Interviewer: What is the target?

Designer: A thioesterase from Bacteroidota, or possibly one domain of it.

Interviewer: The target sequence is: MKEFTSNITVQPEHIDYLQHVNNIQYVSWVQDIAIAHWEDAVTPTINKNYFWVLLEHHITYKKPGFLNDVIEVKTYIKENSGVTSKRIVEFYNKKTQTLLASSITTWCLFNQITKKPNRITPEIMNCFK

The starting nanobody, numbered sequentially rather than by an antibody scheme, is: QVQLQESGGGLVQAGGSLRLSCTYSGQISGPFRLGWFRQAPGKERETVATIYRTLDYAQYADAVKGRFTISRDNAKDTVYLEMNSLKPEDTAVYYCASRGSLGGAGYYDNWGQGTQVTVSS

Predicted starting complex, target first:
């Protein structure tokens, strides 16, 4: 499965009282990178016809992030099974290559018209190879 | 609700440049994504470029790659579209739109009023 990478520069709005990146902020970033990877990989037609619903999110916090850090976010699809997809997201301090947080998410593919779960098609799978 | 205001449209000669601005305000929550869209007379509205508030990632329609640049200034709650090497076929009403909804669908739920860009030969 193809890896997708993007960077985040930590801003003041991302920081909690302890002067670390808020743990909720990582949860939001997992969603951002997943959507970005999907939109990078698929055609506008596919993007219009389907949407994903997050079913399960496991996240582990390893090391704190700090204001002005550049975080390198890496993601890939671990496996697809019927209507679901499991995604890995990893957050690294770009300068030190220290792992800050990692997550696995389970997503369900839905048809935009019927609003019901849809099997992940070979066409969709091929966008991520 | 997010409110969006476009500016910077106008008349420009082919090969010229133009910079559009979109200032947004209101409730911003969750994954927040902005984009520029355009609609030429008699055509469907199409995506031009999209950007995330936080991720260093932008996406462009094939027709504008290499000529247009989307950028953001989060301190000013503003998104820009720098348009270079303009062609008559870029003539359209340009809209700024935002999406703060869940999931990966390409649906944008807040739209500006639009700004006219006209490229003459």

Where is the site?

Designer: It spans an exposed strand near the target's N-terminus and neighbouring helices. The binder's CDR2 lies against the strand at S6 to I8 and the acidic helix face carrying D32, E39 and D40, while R33 in CDR1 pairs with the target's E39. All structures and binding effects here are computed, not measured.

Interviewer: Characterise the predicted outcome of the first candidate, D56Y with L102V.

Designer: Impaired binding. In CDR2, Y56 keeps the backbone hydrogen bonds to the target's S6 and N7 and adds one to T9. In CDR3, V102 loses a faint touch on target Q31. These contacts don't explain the decline, and the starting design remains the incumbent.

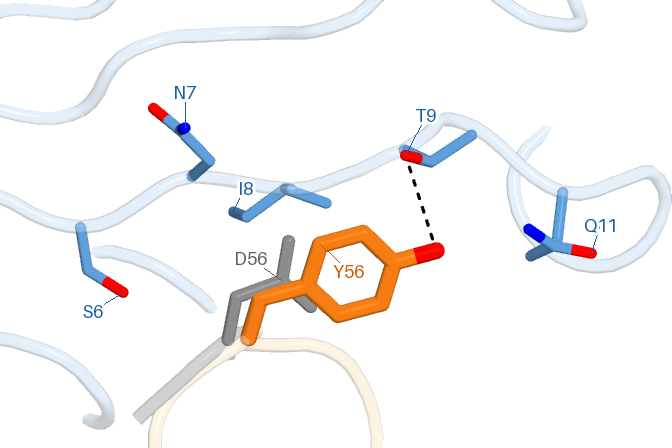
D56Y beside target S6, N7, I8 and T9, with the old side chain gray, the new one orange and target residues blue. Dashes in these pictures mark polar contacts in a single prediction; only those that persist from model to model count as bonds in the text.

Interviewer: Assume F32L were introduced. Is binding predicted to drop?

Designer: No, it's predicted to stay about level. This CDR1 phenylalanine only grazes the target's D32, and leucine makes no lasting contact, so little seems to be at stake. The incumbent stays.

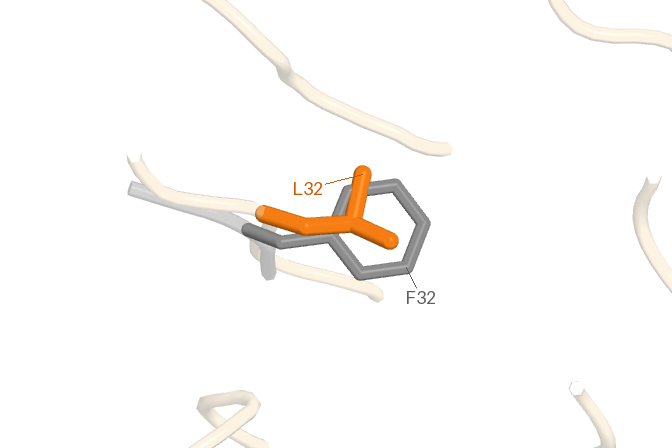
F32L, with no target residue near enough to draw.

Interviewer: Explain briefly how L55S changes binding.

Designer: It erodes predicted binding severely. L55 in CDR2 rests against the target's I8, D32 and I33, between strand and helix. With serine, no reliable pose emerges, probably because a small polar group cannot cover that largely hydrophobic patch.

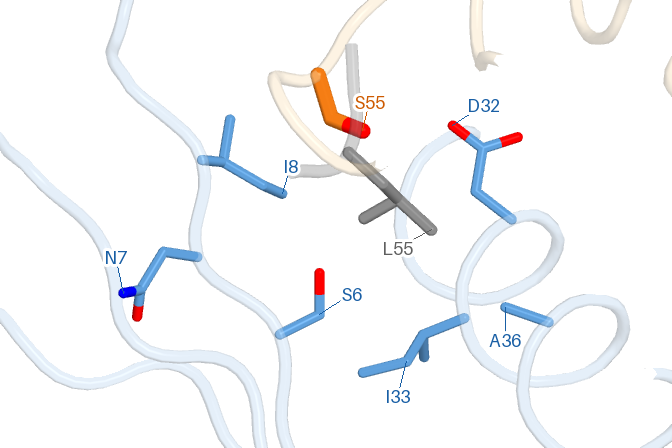
L55S with target I8, D32, I33 and A36.

Interviewer: How does binding shift, if at all, with D56E?

Designer: The prediction shifts upward, making this the incumbent. E56 retains the backbone bonds to the target's S6 and N7, touches I8, and hydrogen-bonds to T9, including its backbone. The binder's L55 also gains target S6. An extra methylene plausibly brings the carboxylate within reach of T9, though the tyrosine candidate suggests that reaching T9 is no guarantee.

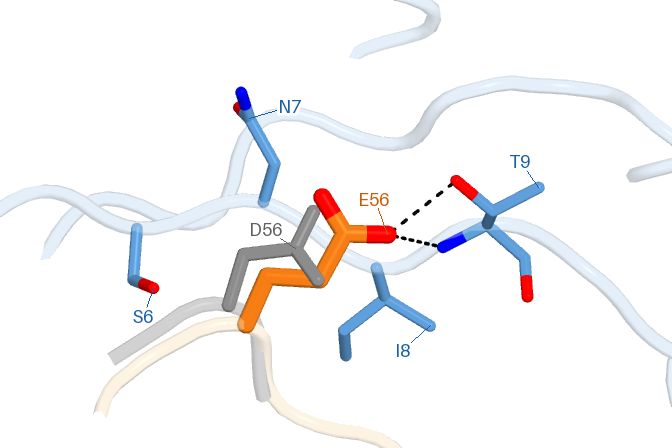
D56E along target S6, N7, I8 and T9.

Interviewer: Is R33S with L55F deleterious?

Designer: Yes, strongly so in the prediction. S33 gives up the salt bridge to the target's E39. F55 keeps leucine's contacts and adds target A36, but the binder's Y52 loses its hydrogen bond to that residue's backbone. Lost charge pairing or crowding by the ring could be responsible.

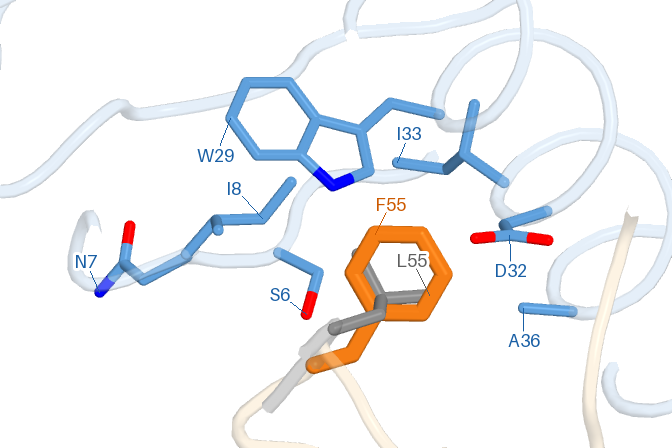
L55F among target S6, I8, D32, I33 and A36.

Interviewer: Characterise the predicted outcome of T54I with S101R.

Designer: Improved binding, and both carry forward. In CDR3, serine has no stable contact, whereas R101 forms a salt bridge with the target's D32, hydrogen-bonds to S28 and lies against I35. In CDR2, I54 keeps target I8 but loses H14. The pose shifts, bringing the binder's F32 onto target D32 and I35. Arginine suits this acidic helix, but this candidate cannot divide the credit.

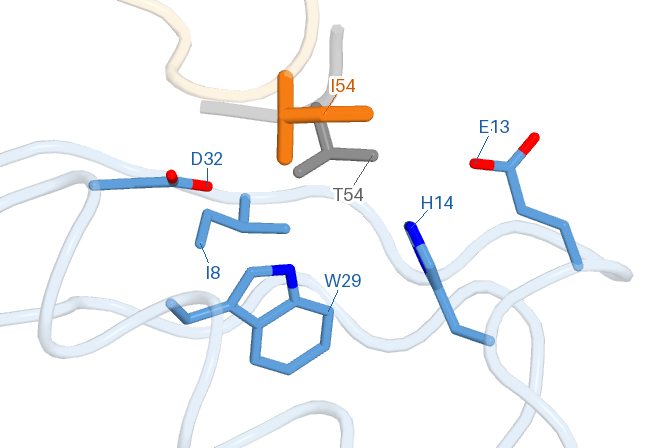
T54I near target I8, H14 and W29.

Interviewer: Suppose G106W is introduced. Is binding predicted to drop?

Designer: Yes, it is. This CDR3 glycine just brushes the target's N47. Tryptophan reaches I35 instead, while the binder's A105 loses target K48. The loop may need glycine's smallness or flexibility, and the incumbent keeps it.

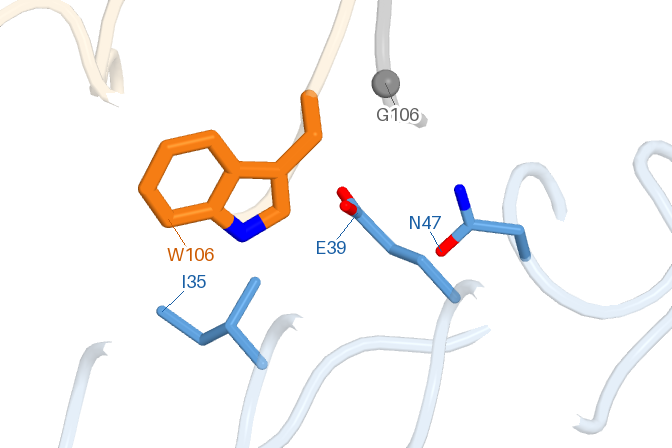
G106W with target I35, E39 and N47.

Interviewer: What does R101N do?

Designer: It sharply erodes predicted binding. Asparagine, short and neutral, loses the target's D32 and S28 and hardly reaches I35. The binder's P31 also displaces F32 on the helix. This suggests arginine contributes substantially to the earlier pair's gain.

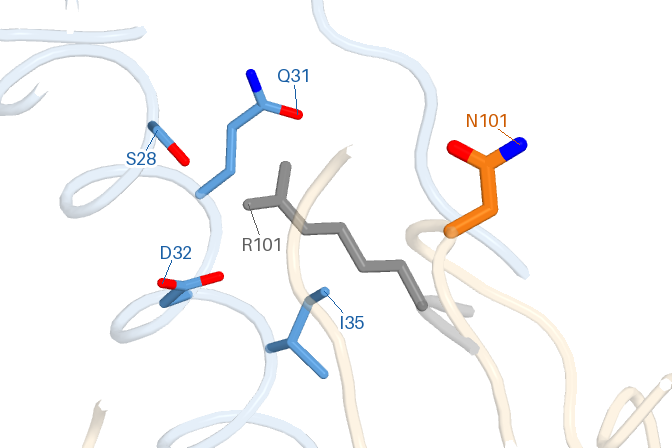
R101N facing target S28, Q31, D32 and I35.

Interviewer: Can you tell me how binding shifts with R99L?

Designer: Steeply downward, as modelled. R99 in CDR3 forms a salt bridge with the target's E39, and leucine finds no lasting partner. The binder's Q59 also loses its hydrogen bond to target D40. The charge pair probably helps seat the wider interface.

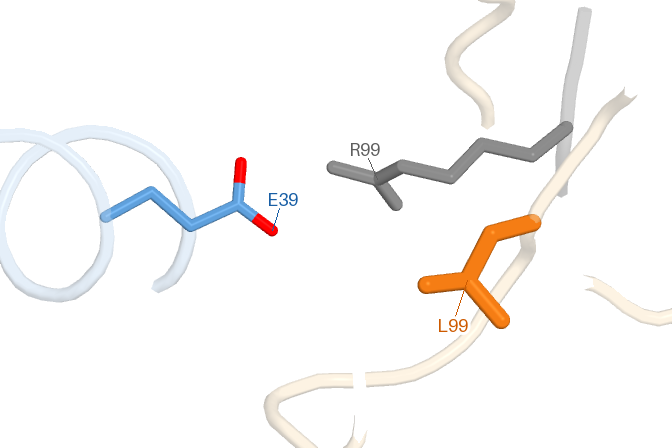
R99L opposite target E39.

Interviewer: Is Y52R with L102I deleterious?

Designer: Yes, the predicted loss is large. Y52 in CDR2 lies on the target's A36 and hydrogen-bonds to E39. Arginine keeps A36 and makes a salt bridge with E39, while I102 merely skims target Q31. Yet the pose moves, and the binder's F32 and Q59 lose their helix contacts. A new salt bridge need not mean a better design.

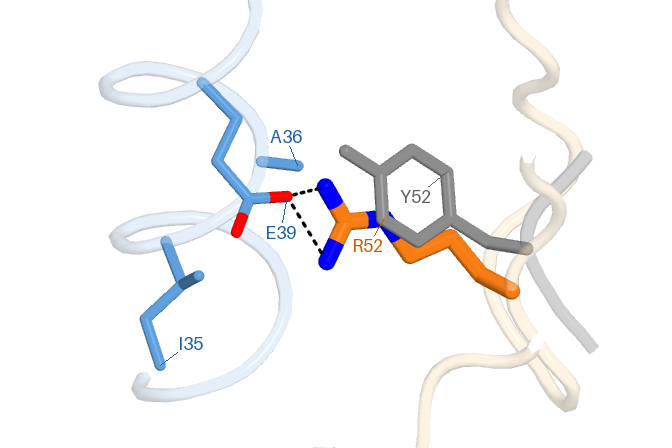
Y52R beside target I35, A36 and E39.

Interviewer: Characterise the predicted outcome of L102W with G104A.

Designer: Essentially unchanged binding. Neither original CDR3 residue holds the target steadily. W102 settles against the target's Q31 and I35, while A104 stays unengaged. The added packing brings no clear benefit, so the incumbent stands.

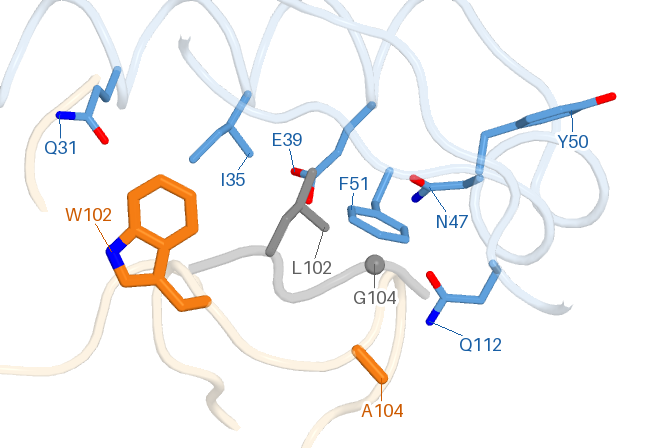
L102W and G104A with target Q31, I35, N47 and Q112.

Interviewer: Assume G104I. Is binding predicted to drop?

Designer: No, it should stay roughly level. Isoleucine only grazes the target's K48, and the binder's A105 trades K48 for N47. There seems to be room here, but little for a hydrophobic group to grip. Neither change in contacts displaces the incumbent.

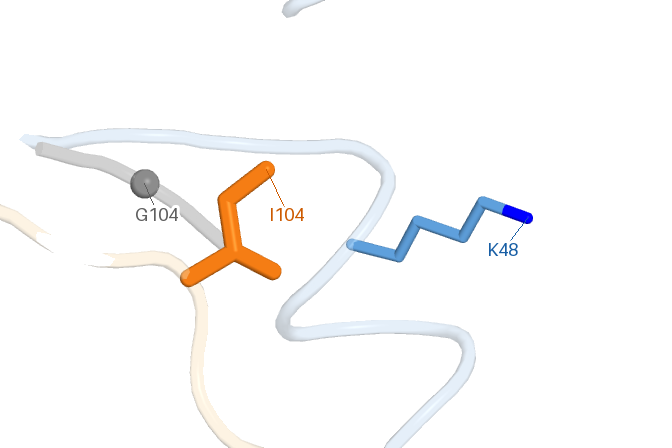
G104I near target K48, with the old binder laid onto the new pose.

Interviewer: Explain how L55P with G106R changes binding.

Designer: It greatly erodes predicted binding. P55 touches the target's S6, I33 and A36 but abandons I8 and D32, R106 scarcely meets target K48, and the pose shifts. Proline may distort CDR2 beside the strand, though losing glycine could also contribute.

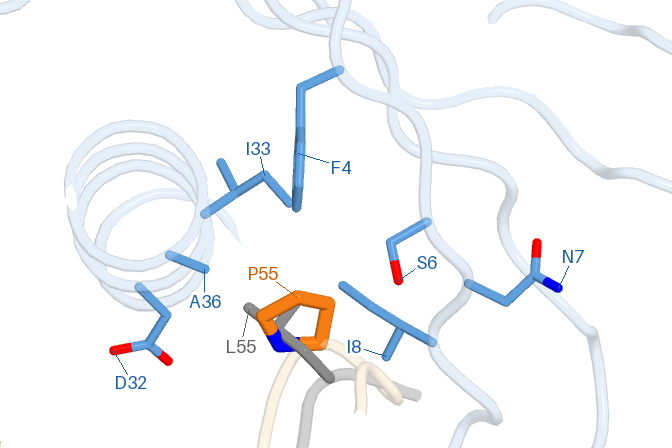
L55P with target S6, I8, I33 and A36.

Interviewer: Which way does binding shift, if at all, with I54H?

Designer: Downward, in the prediction. Histidine exchanges packing against the target's I8 for hydrogen bonds to E13 and H14. Meanwhile the binder's F32 and Q59 lose their hold on the acidic helix. The polar gains apparently don't repay those losses, so isoleucine stays.

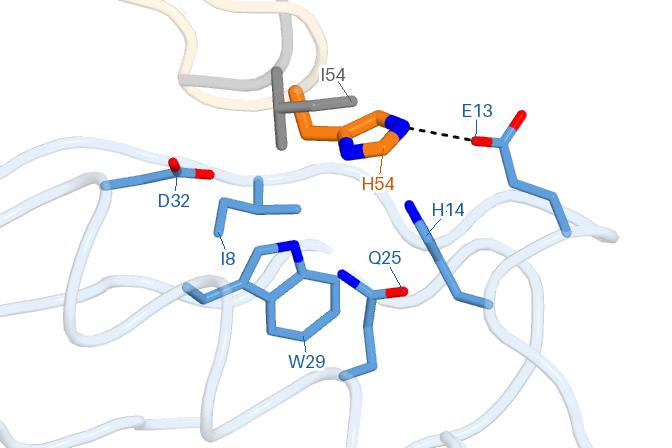
I54H near target I8, E13 and H14.

Interviewer: Is Y52K deleterious?

Designer: Yes, it's predicted to be highly damaging. Tyrosine engages the target's A36 and E39, whereas lysine yields no dependable pose. As with arginine, positive charge seems a poor substitute for the ring, even beside an acidic residue.

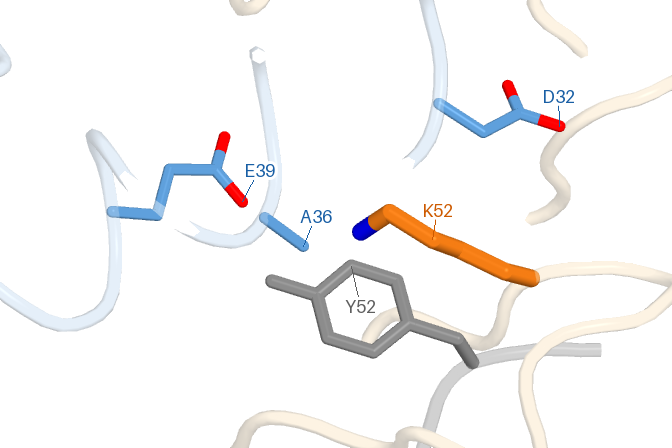
Y52K with target D32, A36 and E39.

Interviewer: Characterise the predicted outcome of Y52G with G104P.

Designer: Severely impaired binding. Neither new residue holds the target. The binder's A105 and G106 pick up target E39, but R33 loses its salt bridge there and Q59 loses target D40. Removing the ring is a plausible cause, although proline's share is unresolved.

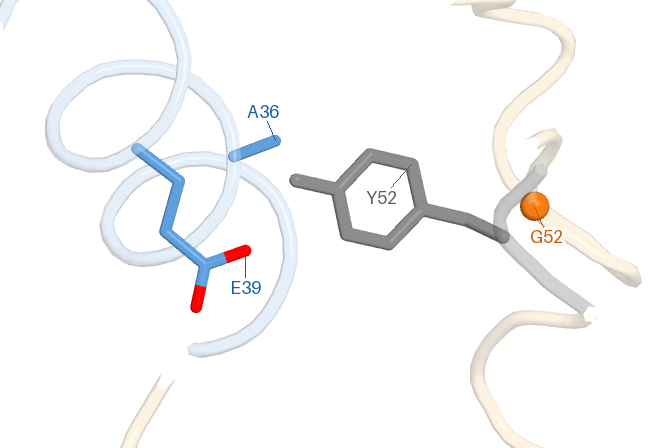
Y52G opposite target A36 and E39.

Interviewer: Assume F32I and G104R were introduced together. Is binding predicted to drop?

Designer: No, it's predicted to rise, and this becomes the incumbent. Unlike glycine, R104 hydrogen-bonds to the backbone of the target's N47 and K48, and bonds and packs with Q112. The binder's A105 adds a backbone bond to N47. I32 gives up phenylalanine's packing on target D32 and I35, so arginine looks the likelier contributor.

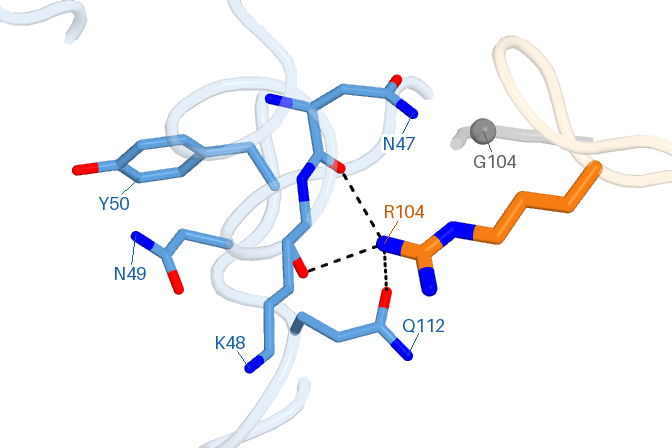
G104R with target N47, K48 and Q112, with the old binder laid onto the new pose.

Interviewer: Explain briefly how R104T changes binding.

Designer: It erodes predicted binding heavily. Threonine loses the target's N47, K48 and Q112. With I32 still present, this supports arginine's importance: its length and hydrogen-bond donors probably reach backbone carbonyls that threonine cannot. R104 stays.

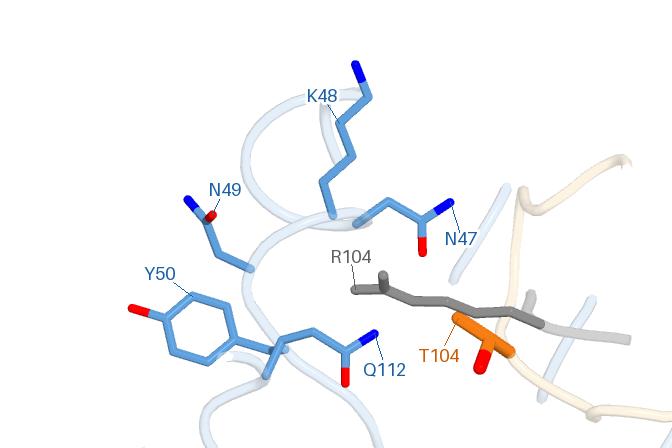
R104T near target N47, K48 and Q112.

Interviewer: Which design comes out best overall?

Designer: The one carrying F32I, T54I, D56E, S101R and G104R. It is predicted to bind far better than the start, with a confidently modelled interface.

Its sequence is: QVQLQESGGGLVQAGGSLRLSCTYSGQISGPIRLGWFRQAPGKERETVATIYRILEYAQYADAVKGRFTISRDNAKDTVYLEMNSLKPEDTAVYYCASRGRLGRAGYYDNWGQGTQVTVSS

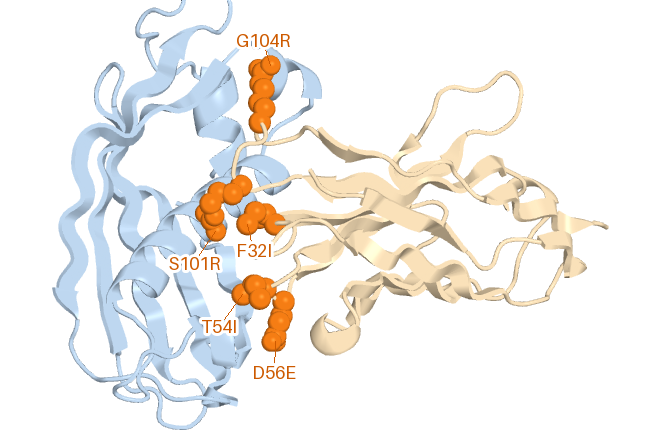
The final complex, with the target pale blue, the binder pale orange and side chains that differ from the start as orange spheres.

Interviewer: What does this target want from a binder?

Designer: The predictions favor a CDR2 that pairs with the target's strand, with glutamate at 56 reaching T9, leucine at 55 covering I8 and I33, and isoleucine over histidine at 54. Tyrosine at 52 suits the target's A36 and E39.

They also favor arginines in particular places: 99 against the target's E39, 101 against D32, and 104 against the N47 and K48 backbone and Q112. R33 pairs with E39 too, though its contribution is never isolated. Binder positions 32 and 102 appear more tolerant.

They disfavor replacing L55 or Y52, even with a positive charge at 52, swapping those arginines for shorter neutral residues, and adding bulk at 106. Extra contacts tend not to help when established ones are lost in exchange.